Target, Gp10: MSALVVRNAIGSVGAAKGYAGAAATGAKSPYYVVSRVSGARDMAIGGATGGKSGVYQIDAYASTYTDADALADRVIERAYAAEQFSVGGVNDLPDDYSSDSGDFRVSLEISVEF

Starting binder, a 68-residue minibinder: MEELFRAMEAEIEAFAAENSDRSDILRFKNRVMKEKSAIARAQGGTDYDVRRLRKFLQRVQQRVFSRL

Backbone model:
């Protein structure tokens, strides 16, 4: 299980490309990044492959806070629509307003079960 | 929106009454969320409306899972 599987299931959201792990050099907002925060090996629950769950961070970037917030919501909406995994829960993480990039970042943590 | 909330809650509760497997309930819940968000969008729903559906779904899930 990897951030790439999650990113591939969500895909592009309007003009916003998704990246796994890190955005491409020179990426321009809007875009989002899927990063693995942790993985659980749910051997007791039943995956012979060493676990079917994980926790991922979604970072949505845009030139305004409103656009970053909307992008984050749309990414999560796509995650619920995915057939490759089930979303277990969604938690808000602290946002960032980085003047270095000129972008707002809205971040969410999702748990998924494959 | 009220109708979508009631439908979402009723469907998940009915499924959970017949199924105690956490993974099956999660899969069903995700299917319900997909279907209701599509209806909300077709009715002119905003990103905020879909967020409201998602937040409500999380509360229903918590309630159902507290009883497993």
């Amino acid at each position: 299980m990897s951030a790439l599987v999650v990113r591939n299931a969500i895909g592009s959201v309007g003009a916003a490309k998704g990246y796994a792990g890190a955005a491409a050099t020179g990426a321009k907002s809007p875009y989002y990044v899927v990063s693995r925060v942790s993985g659980a090996r749910d051997m007791a629950i039943g995956g012979a492959t060493g676990g079917k769950s994980g926790v991922y961070q979604i970072d949505a970037y845009a030139s305004t806070y409103t656009d970053a917030d909307a992008l984050a919501d749309r990414v999560i909406e796509r995650a619920y629509a995915a057939e490759q995994f089930s979303v277990g829960g969604v938690n808000d993480l602290p946002d960032d307003y980085s003047s270095d990039s000129g972008d707002f970042r809205v971040s969410l943590e999702i748990s998924v079960e494959f | 929106m009220e109708e979508l909330f009631r439908a979402m809650e009723a469907e998940i509760e009915a499924f959970a009454a017949e199924n105690s497997d956490r993974s099956d309930i999660l899969r069903f819940k995700n299917r319900v969320m997909k279907e209701k968000s599509a209806i909300a969008r077709a009715q002119g729903g905003t990103d905020y409306d879909v967020r409201r559906l998602r937040k409500f779904l999380q509360r229903v899930q918590q309630r159902v899972f507290s009883r497993l």

The site on Gp10 comprised a helix face running from D69 to A81 and a neighboring strand from S86 to V90, with D92 and E113 nearby. The binder met it with helices 2 and 3. All structures and effects on binding below were computed, not measured. Each variant was made from, and compared with, the best design so far.

## Variant 1: K34→F and Q58→H

The binder's K34 (helix 2) rested against target A81, and its Q58 (helix 3) hydrogen-bonded to the backbone of target V90. I'd call the pair a heavy loser for predicted binding. No reliable complex emerged, and neither replacement could be blamed individually.

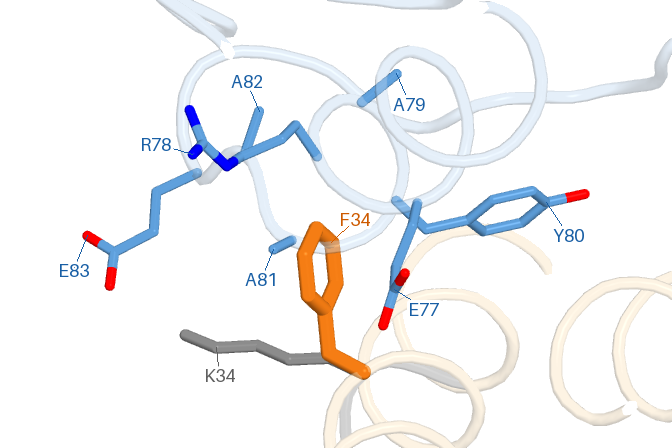
K34→F overlaid on the earlier pose near target E77, Y80 and A81, with the old side chain gray, the new one orange and target residues blue. Throughout, dashed lines are the polar contacts of just the one model drawn; the description keeps to bonds found in a majority of the models.

## Variant 2: R41→L and Q58→F

Binder R41 (helix 2) formed a salt bridge with target E77, close to the like-charged R74, while Q58 bonded to the target backbone. This variant was predicted to be a far poorer binder. Its placement was uncertain. Both replacements removed polar groups, and either loss could have mattered.

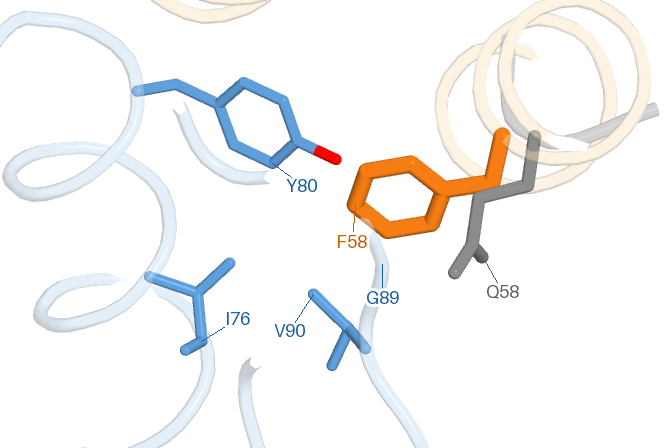
Q58→F overlaid on the earlier pose near target I76, Y80, G89 and V90.

## Variant 3: F5→L

Binder F5, in helix 1, had no lasting contact with Gp10. Our model estimated that F5→L left binding about the same. Leucine also stayed off the target, and the replacement was not kept.

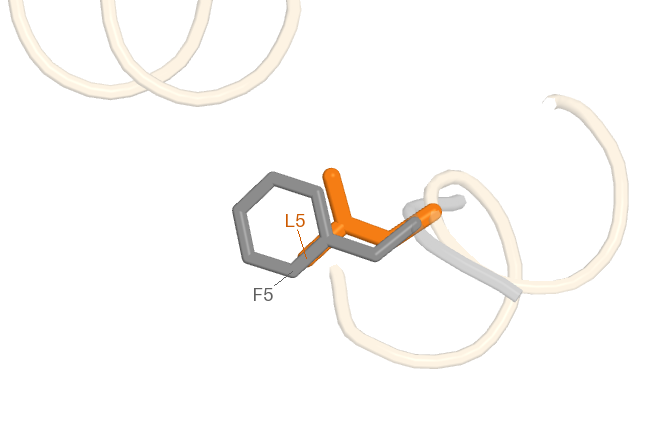
F5→L, with no target residue close enough to draw.

## Variant 4: F15→Y and D21→N

Neither F15 in binder helix 1 nor D21 in the following loop steadily touched the target. I'd call the pair a winner for predicted binding, and both replacements were carried forward. The new residues made no steady target contact either, so the interface did not explain the gain.

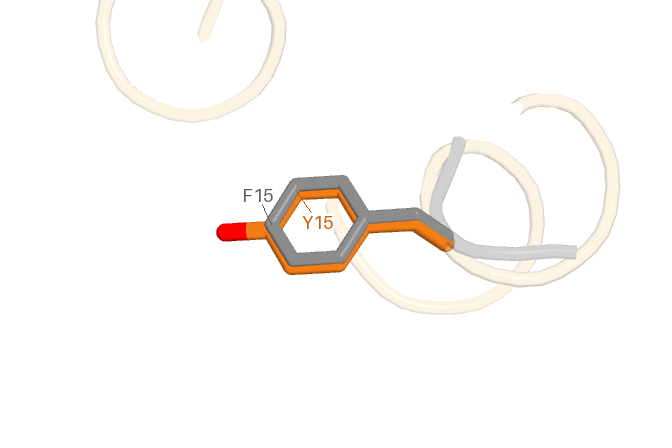
F15→Y, with no target residue within drawing range.

## Variant 5: R27→M and L57→F

Binder R27 (helix 2) only grazed target S86, while L57 (helix 3) lay against target Y80. The variant was expected to bind far more weakly than the best design so far. It had no dependable pose. Phenylalanine may have crowded Y80, but its effect was not isolated.

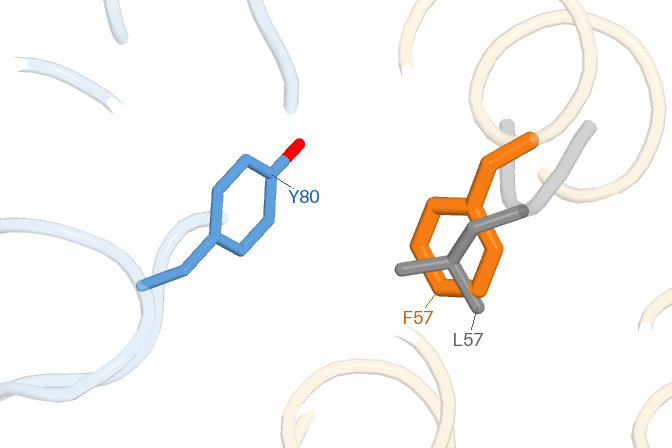
L57→F beside target Y80.

## Variant 6: R54→Y

Binder R54, in helix 3, formed a salt bridge with target D73 and lay across I76, Y80 and V90. Our model estimated that R54→Y greatly boosted binding, and it was kept. Tyrosine hydrogen-bonded to D73 and covered the same residues. Its ring probably suited this hydrophobic patch better than a flexible, charged chain, while its hydroxyl still gave the aspartate a partner.

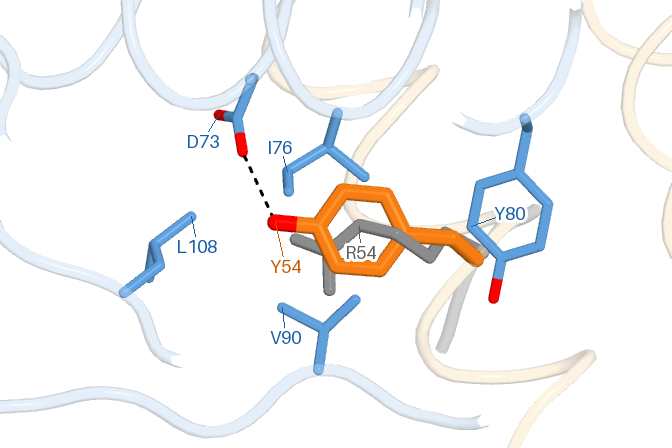
R54→Y among target D73, I76, Y80, V90 and L108.

## Variant 7: R51→Y

Binder R51, in helix 3, leaned on target D73 and formed salt bridges with D69 and D73. I'd call R51→Y a major loser for modelled binding. The binder could not be placed reliably. These neighboring acids probably needed a positive charge, which tyrosine lacked.

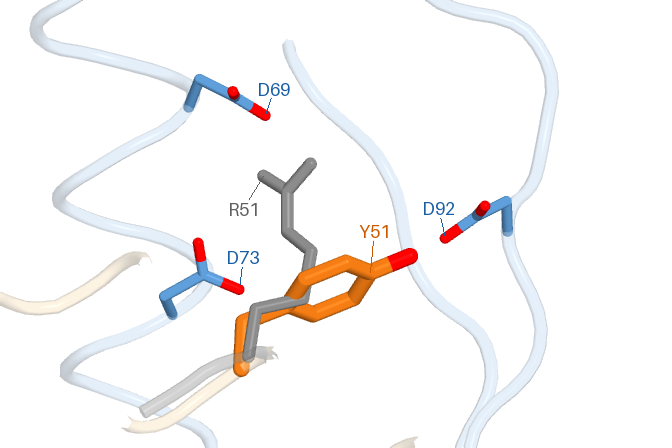
R51→Y overlaid on the earlier pose near target D69, D73 and D92.

## Variant 8: K29→M

Binder K29, in helix 2, hydrogen-bonded to the backbone of target V87 and G88. With K29→M, the prediction was for a better binder, and this became the best design so far. Methionine made no steady target contact, but binder L26 gained packing against V87. Removing the lysine may have let the helix settle better against the strand.

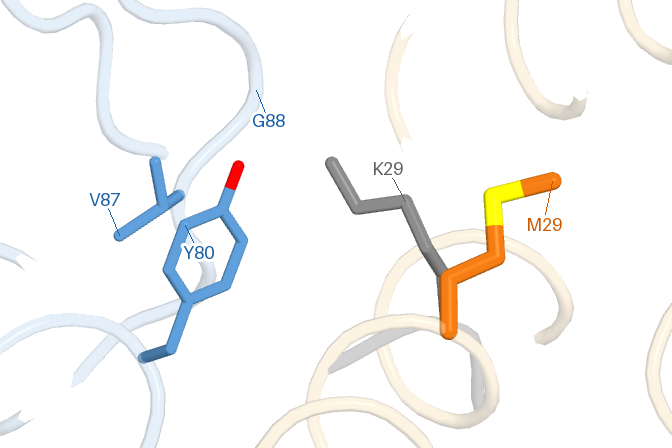
K29→M near target Y80, V87 and G88.

## Variant 9: D47→E

Binder D47, in helix 3, touched target A70 and R74 and formed a salt bridge with R74. Our model estimated no real change in binding, and D47→E was not kept. Glutamate preserved these contacts, although binder S37 lost touch with target E77. Either acid apparently suited R74.

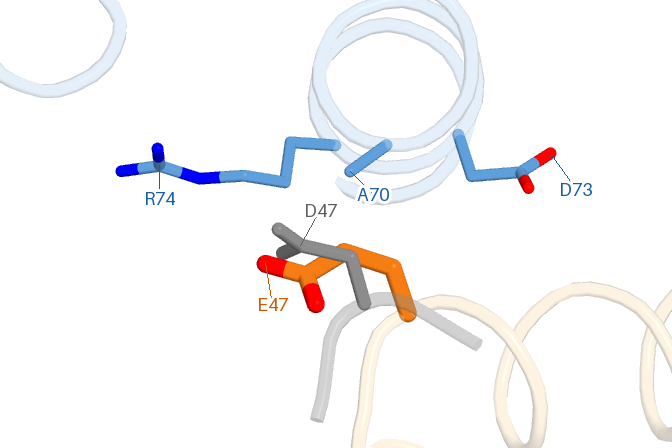
D47→E near target A70, D73 and R74.

## Variant 10: Y54→N

Binder Y54 hydrogen-bonded to target D73 and covered I76, Y80 and V90. On the prediction, I'd call Y54→N a severe loser for binding. No trustworthy pose was found. Asparagine was probably too short and polar to span a patch that both arginine and tyrosine had covered.

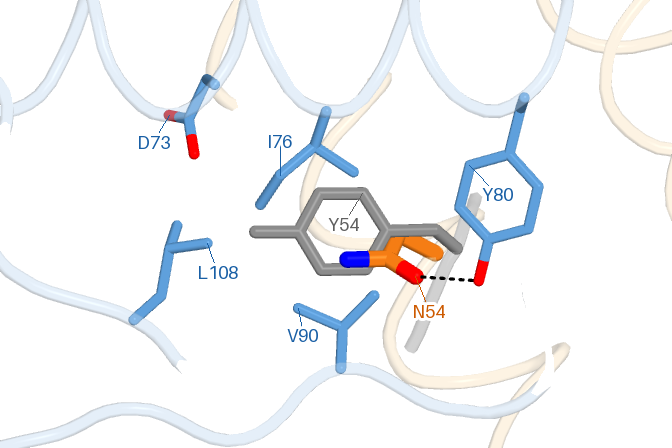
Y54→N among target D73, I76, Y80, V90 and L108.

## Variant 11: N30→V

Binder N30, in helix 2, sat against target Y80 and S86 and hydrogen-bonded to the V87 backbone. N30→V gave what was computed to be a far poorer binder. The complex was poorly defined. Valine's side chain cannot hydrogen-bond and its branching is unfavorable in helices, so it may have cost both an anchor and stability.

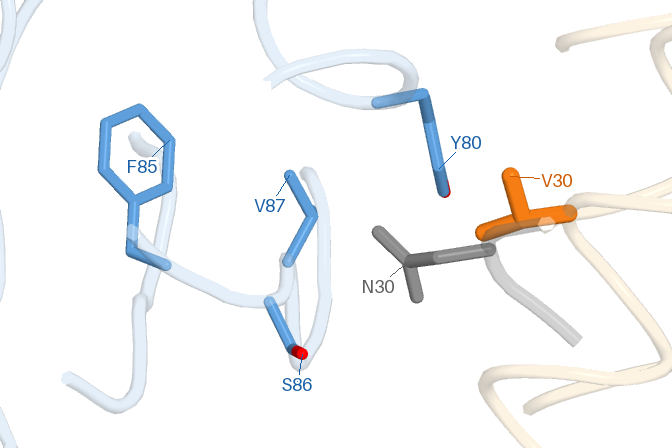
N30→V near target Y80, F85, S86 and V87.

## Variant 12: Y54→N and K55→L

In binder helix 3, Y54 linked target D73 to the hydrophobic patch, and K55 formed a salt bridge with target D92. Our model estimated that the pair sharply diminished binding. N54 touched only Y80, with a hydrogen bond, and L55 had no steady partner. Since Y54→N alone had fared similarly, losing the ring could account for the result.

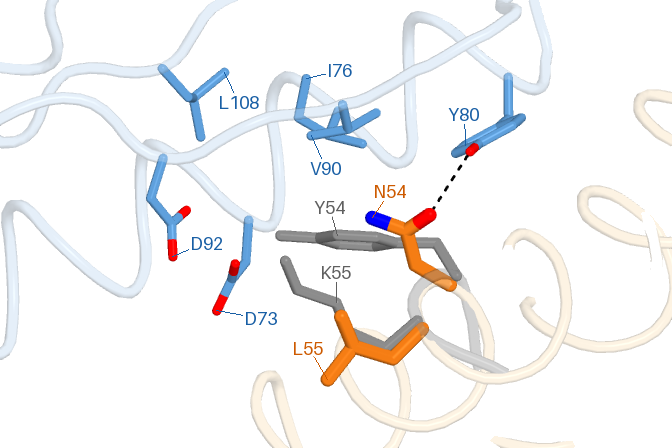
Y54→N and K55→L near target D73, I76, Y80, V90 and D92.

## Variant 13: R51→W

Binder R51 paired with the target's acidic D69 and D73. I'd call R51→W a big loser for predicted binding. Tryptophan still lay against D73 but formed no salt bridge, and binder K55 lost its bridge to target D92. Bulk apparently could not substitute for charge.

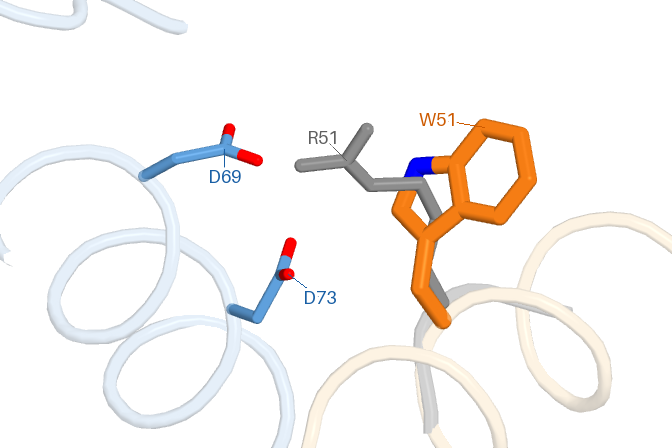
R51→W beside target D69 and D73.

## Variant 14: S37→T

Binder S37, in helix 2, rested on target E77. With S37→T, expected binding was on par with the best design so far, which stayed unchanged. Threonine kept the contact, its extra methyl seemingly tolerated but adding little.

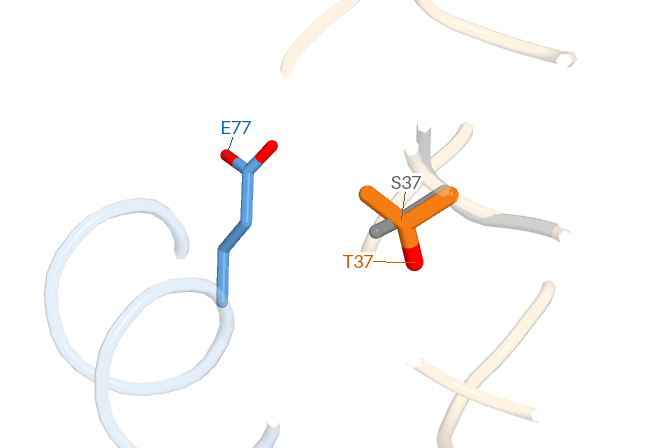
S37→T beside target E77.

## Variant 15: K34→R

Binder K34 lay against target A81. Our model estimated that K34→R made little difference to binding, and it was not adopted. Arginine touched the same alanine, probably because either long side chain could supply the packing.

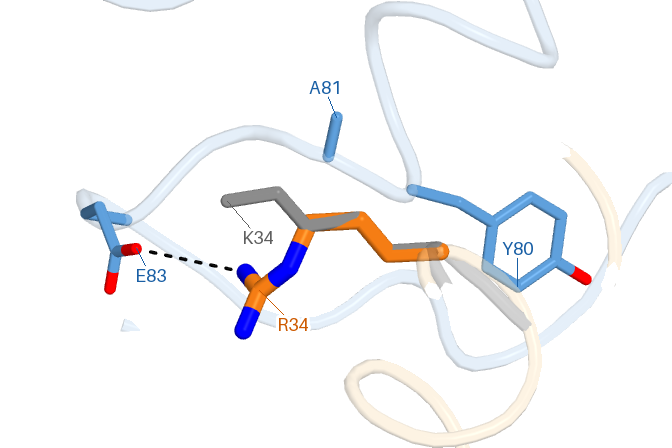
K34→R near target Y80, A81 and E83.

## Variant 16: R41→I

Binder R41 paired with target E77 while sitting near target R74. I'd call R41→I a heavy loser in the binding prediction. Isoleucine scarcely reached E77, and binder S37 lost its contact there too. The salt bridge was probably worth more than relief from the nearby like charge, consistent with the earlier variant carrying leucine here.

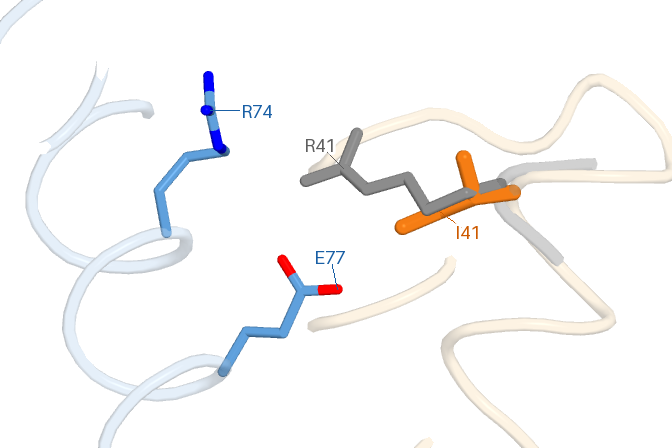
R41→I near target R74 and E77.

## Variant 17: R51→E

Binder R51 supplied a positive charge to target D69 and D73. R51→E was predicted to yield a far poorer binder than the best design so far. No convincing pose remained, plausibly because glutamate replaced attraction to these acids with repulsion.

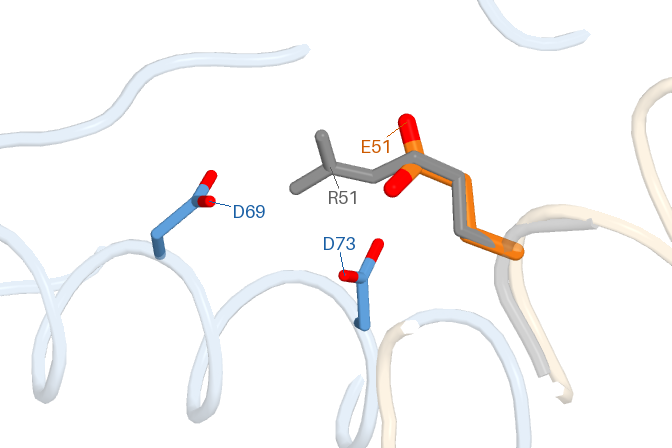
R51→E overlaid on the earlier pose near target D69 and D73.

## Variant 18: L26→I and R51→H

Binder L26 (helix 2) nestled against target S86, V87, G88 and E113, while R51 bridged D69 and D73. Our model estimated that the pair diminished binding. I26 retained only G88, H51 touched and hydrogen-bonded to D73 without salt bridges, and binder S23 gained a hydrogen bond to target E113. The drop was milder than with other replacements of R51, perhaps because histidine kept a polar link, but the two effects were not separated.

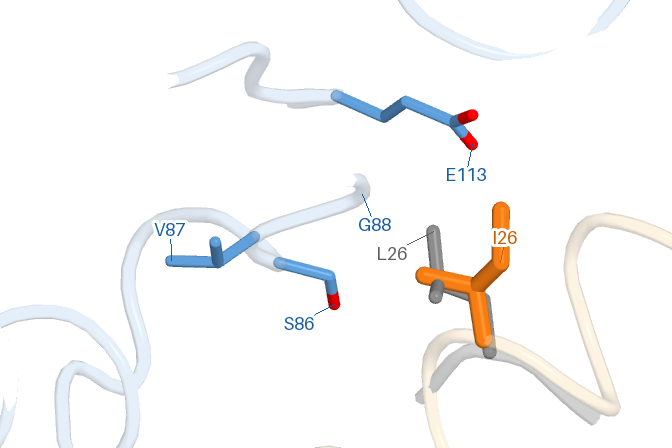
L26→I near target S86, V87, G88 and E113.

## Variant 19: I39→E and R63→E

Binder I39 (helix 2) and R63 (helix 3) had no steady target partners. I'd call the pair neutral for predicted binding, and it was not kept. Neither glutamate engaged Gp10. Binder K55 lost its salt bridge with target D92, suggesting that this link was not essential.

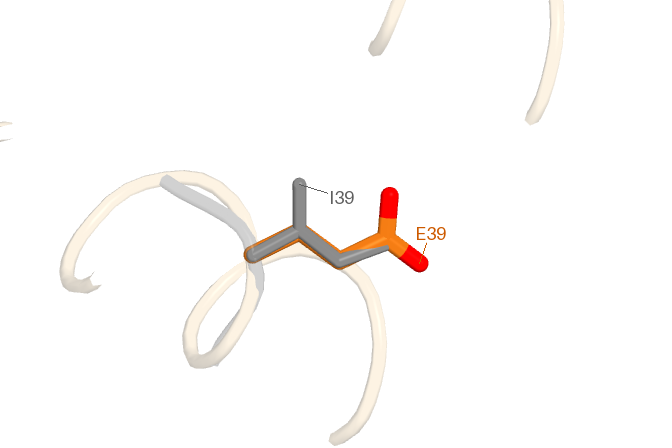
I39→E, with no target residue near enough to show.

## The final design

The best design overall was variant 8: MEELFRAMEAEIEAYAAENSNRSDILRFMNRVMKEKSAIARAQGGTDYDVRRLYKFLQRVQQRVFSRL

It carried F15→Y, D21→N, K29→M and R54→Y. Its modelled interface was confident, and it was predicted to bind far better than the starting binder.

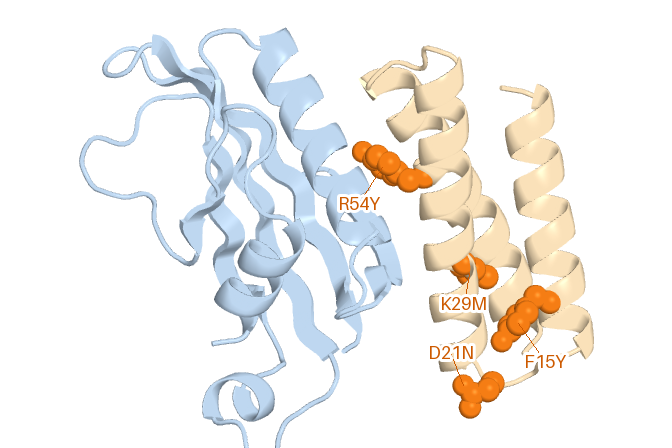
The final complex, with the target pale blue, the binder pale orange and side chains that differ from the start as orange spheres.

## What Gp10 wanted from a binder

Along the target helix, the predictions favored complementary charges: binder R51 facing D69 and D73, and binder R41 facing E77. Either acid served at binder position 47, opposite target R74. At position 54 they favored tyrosine, which covered target I76, Y80 and V90 while hydrogen-bonding to D73. Binder M33 and L57 also packed around target Y80.

Along the target strand, they favored binder N30 bonded to the V87 backbone, and methionine over lysine at position 29. Binder L26 packed there and Q58 bonded to the backbone, though both were replaced only in pairs. Binder positions 34 and 37 tolerated conservative replacements.

The predictions argued against aromatic or acidic residues at binder position 51, a hydrophobic residue in place of R41 or N30, and a short polar side chain at 54.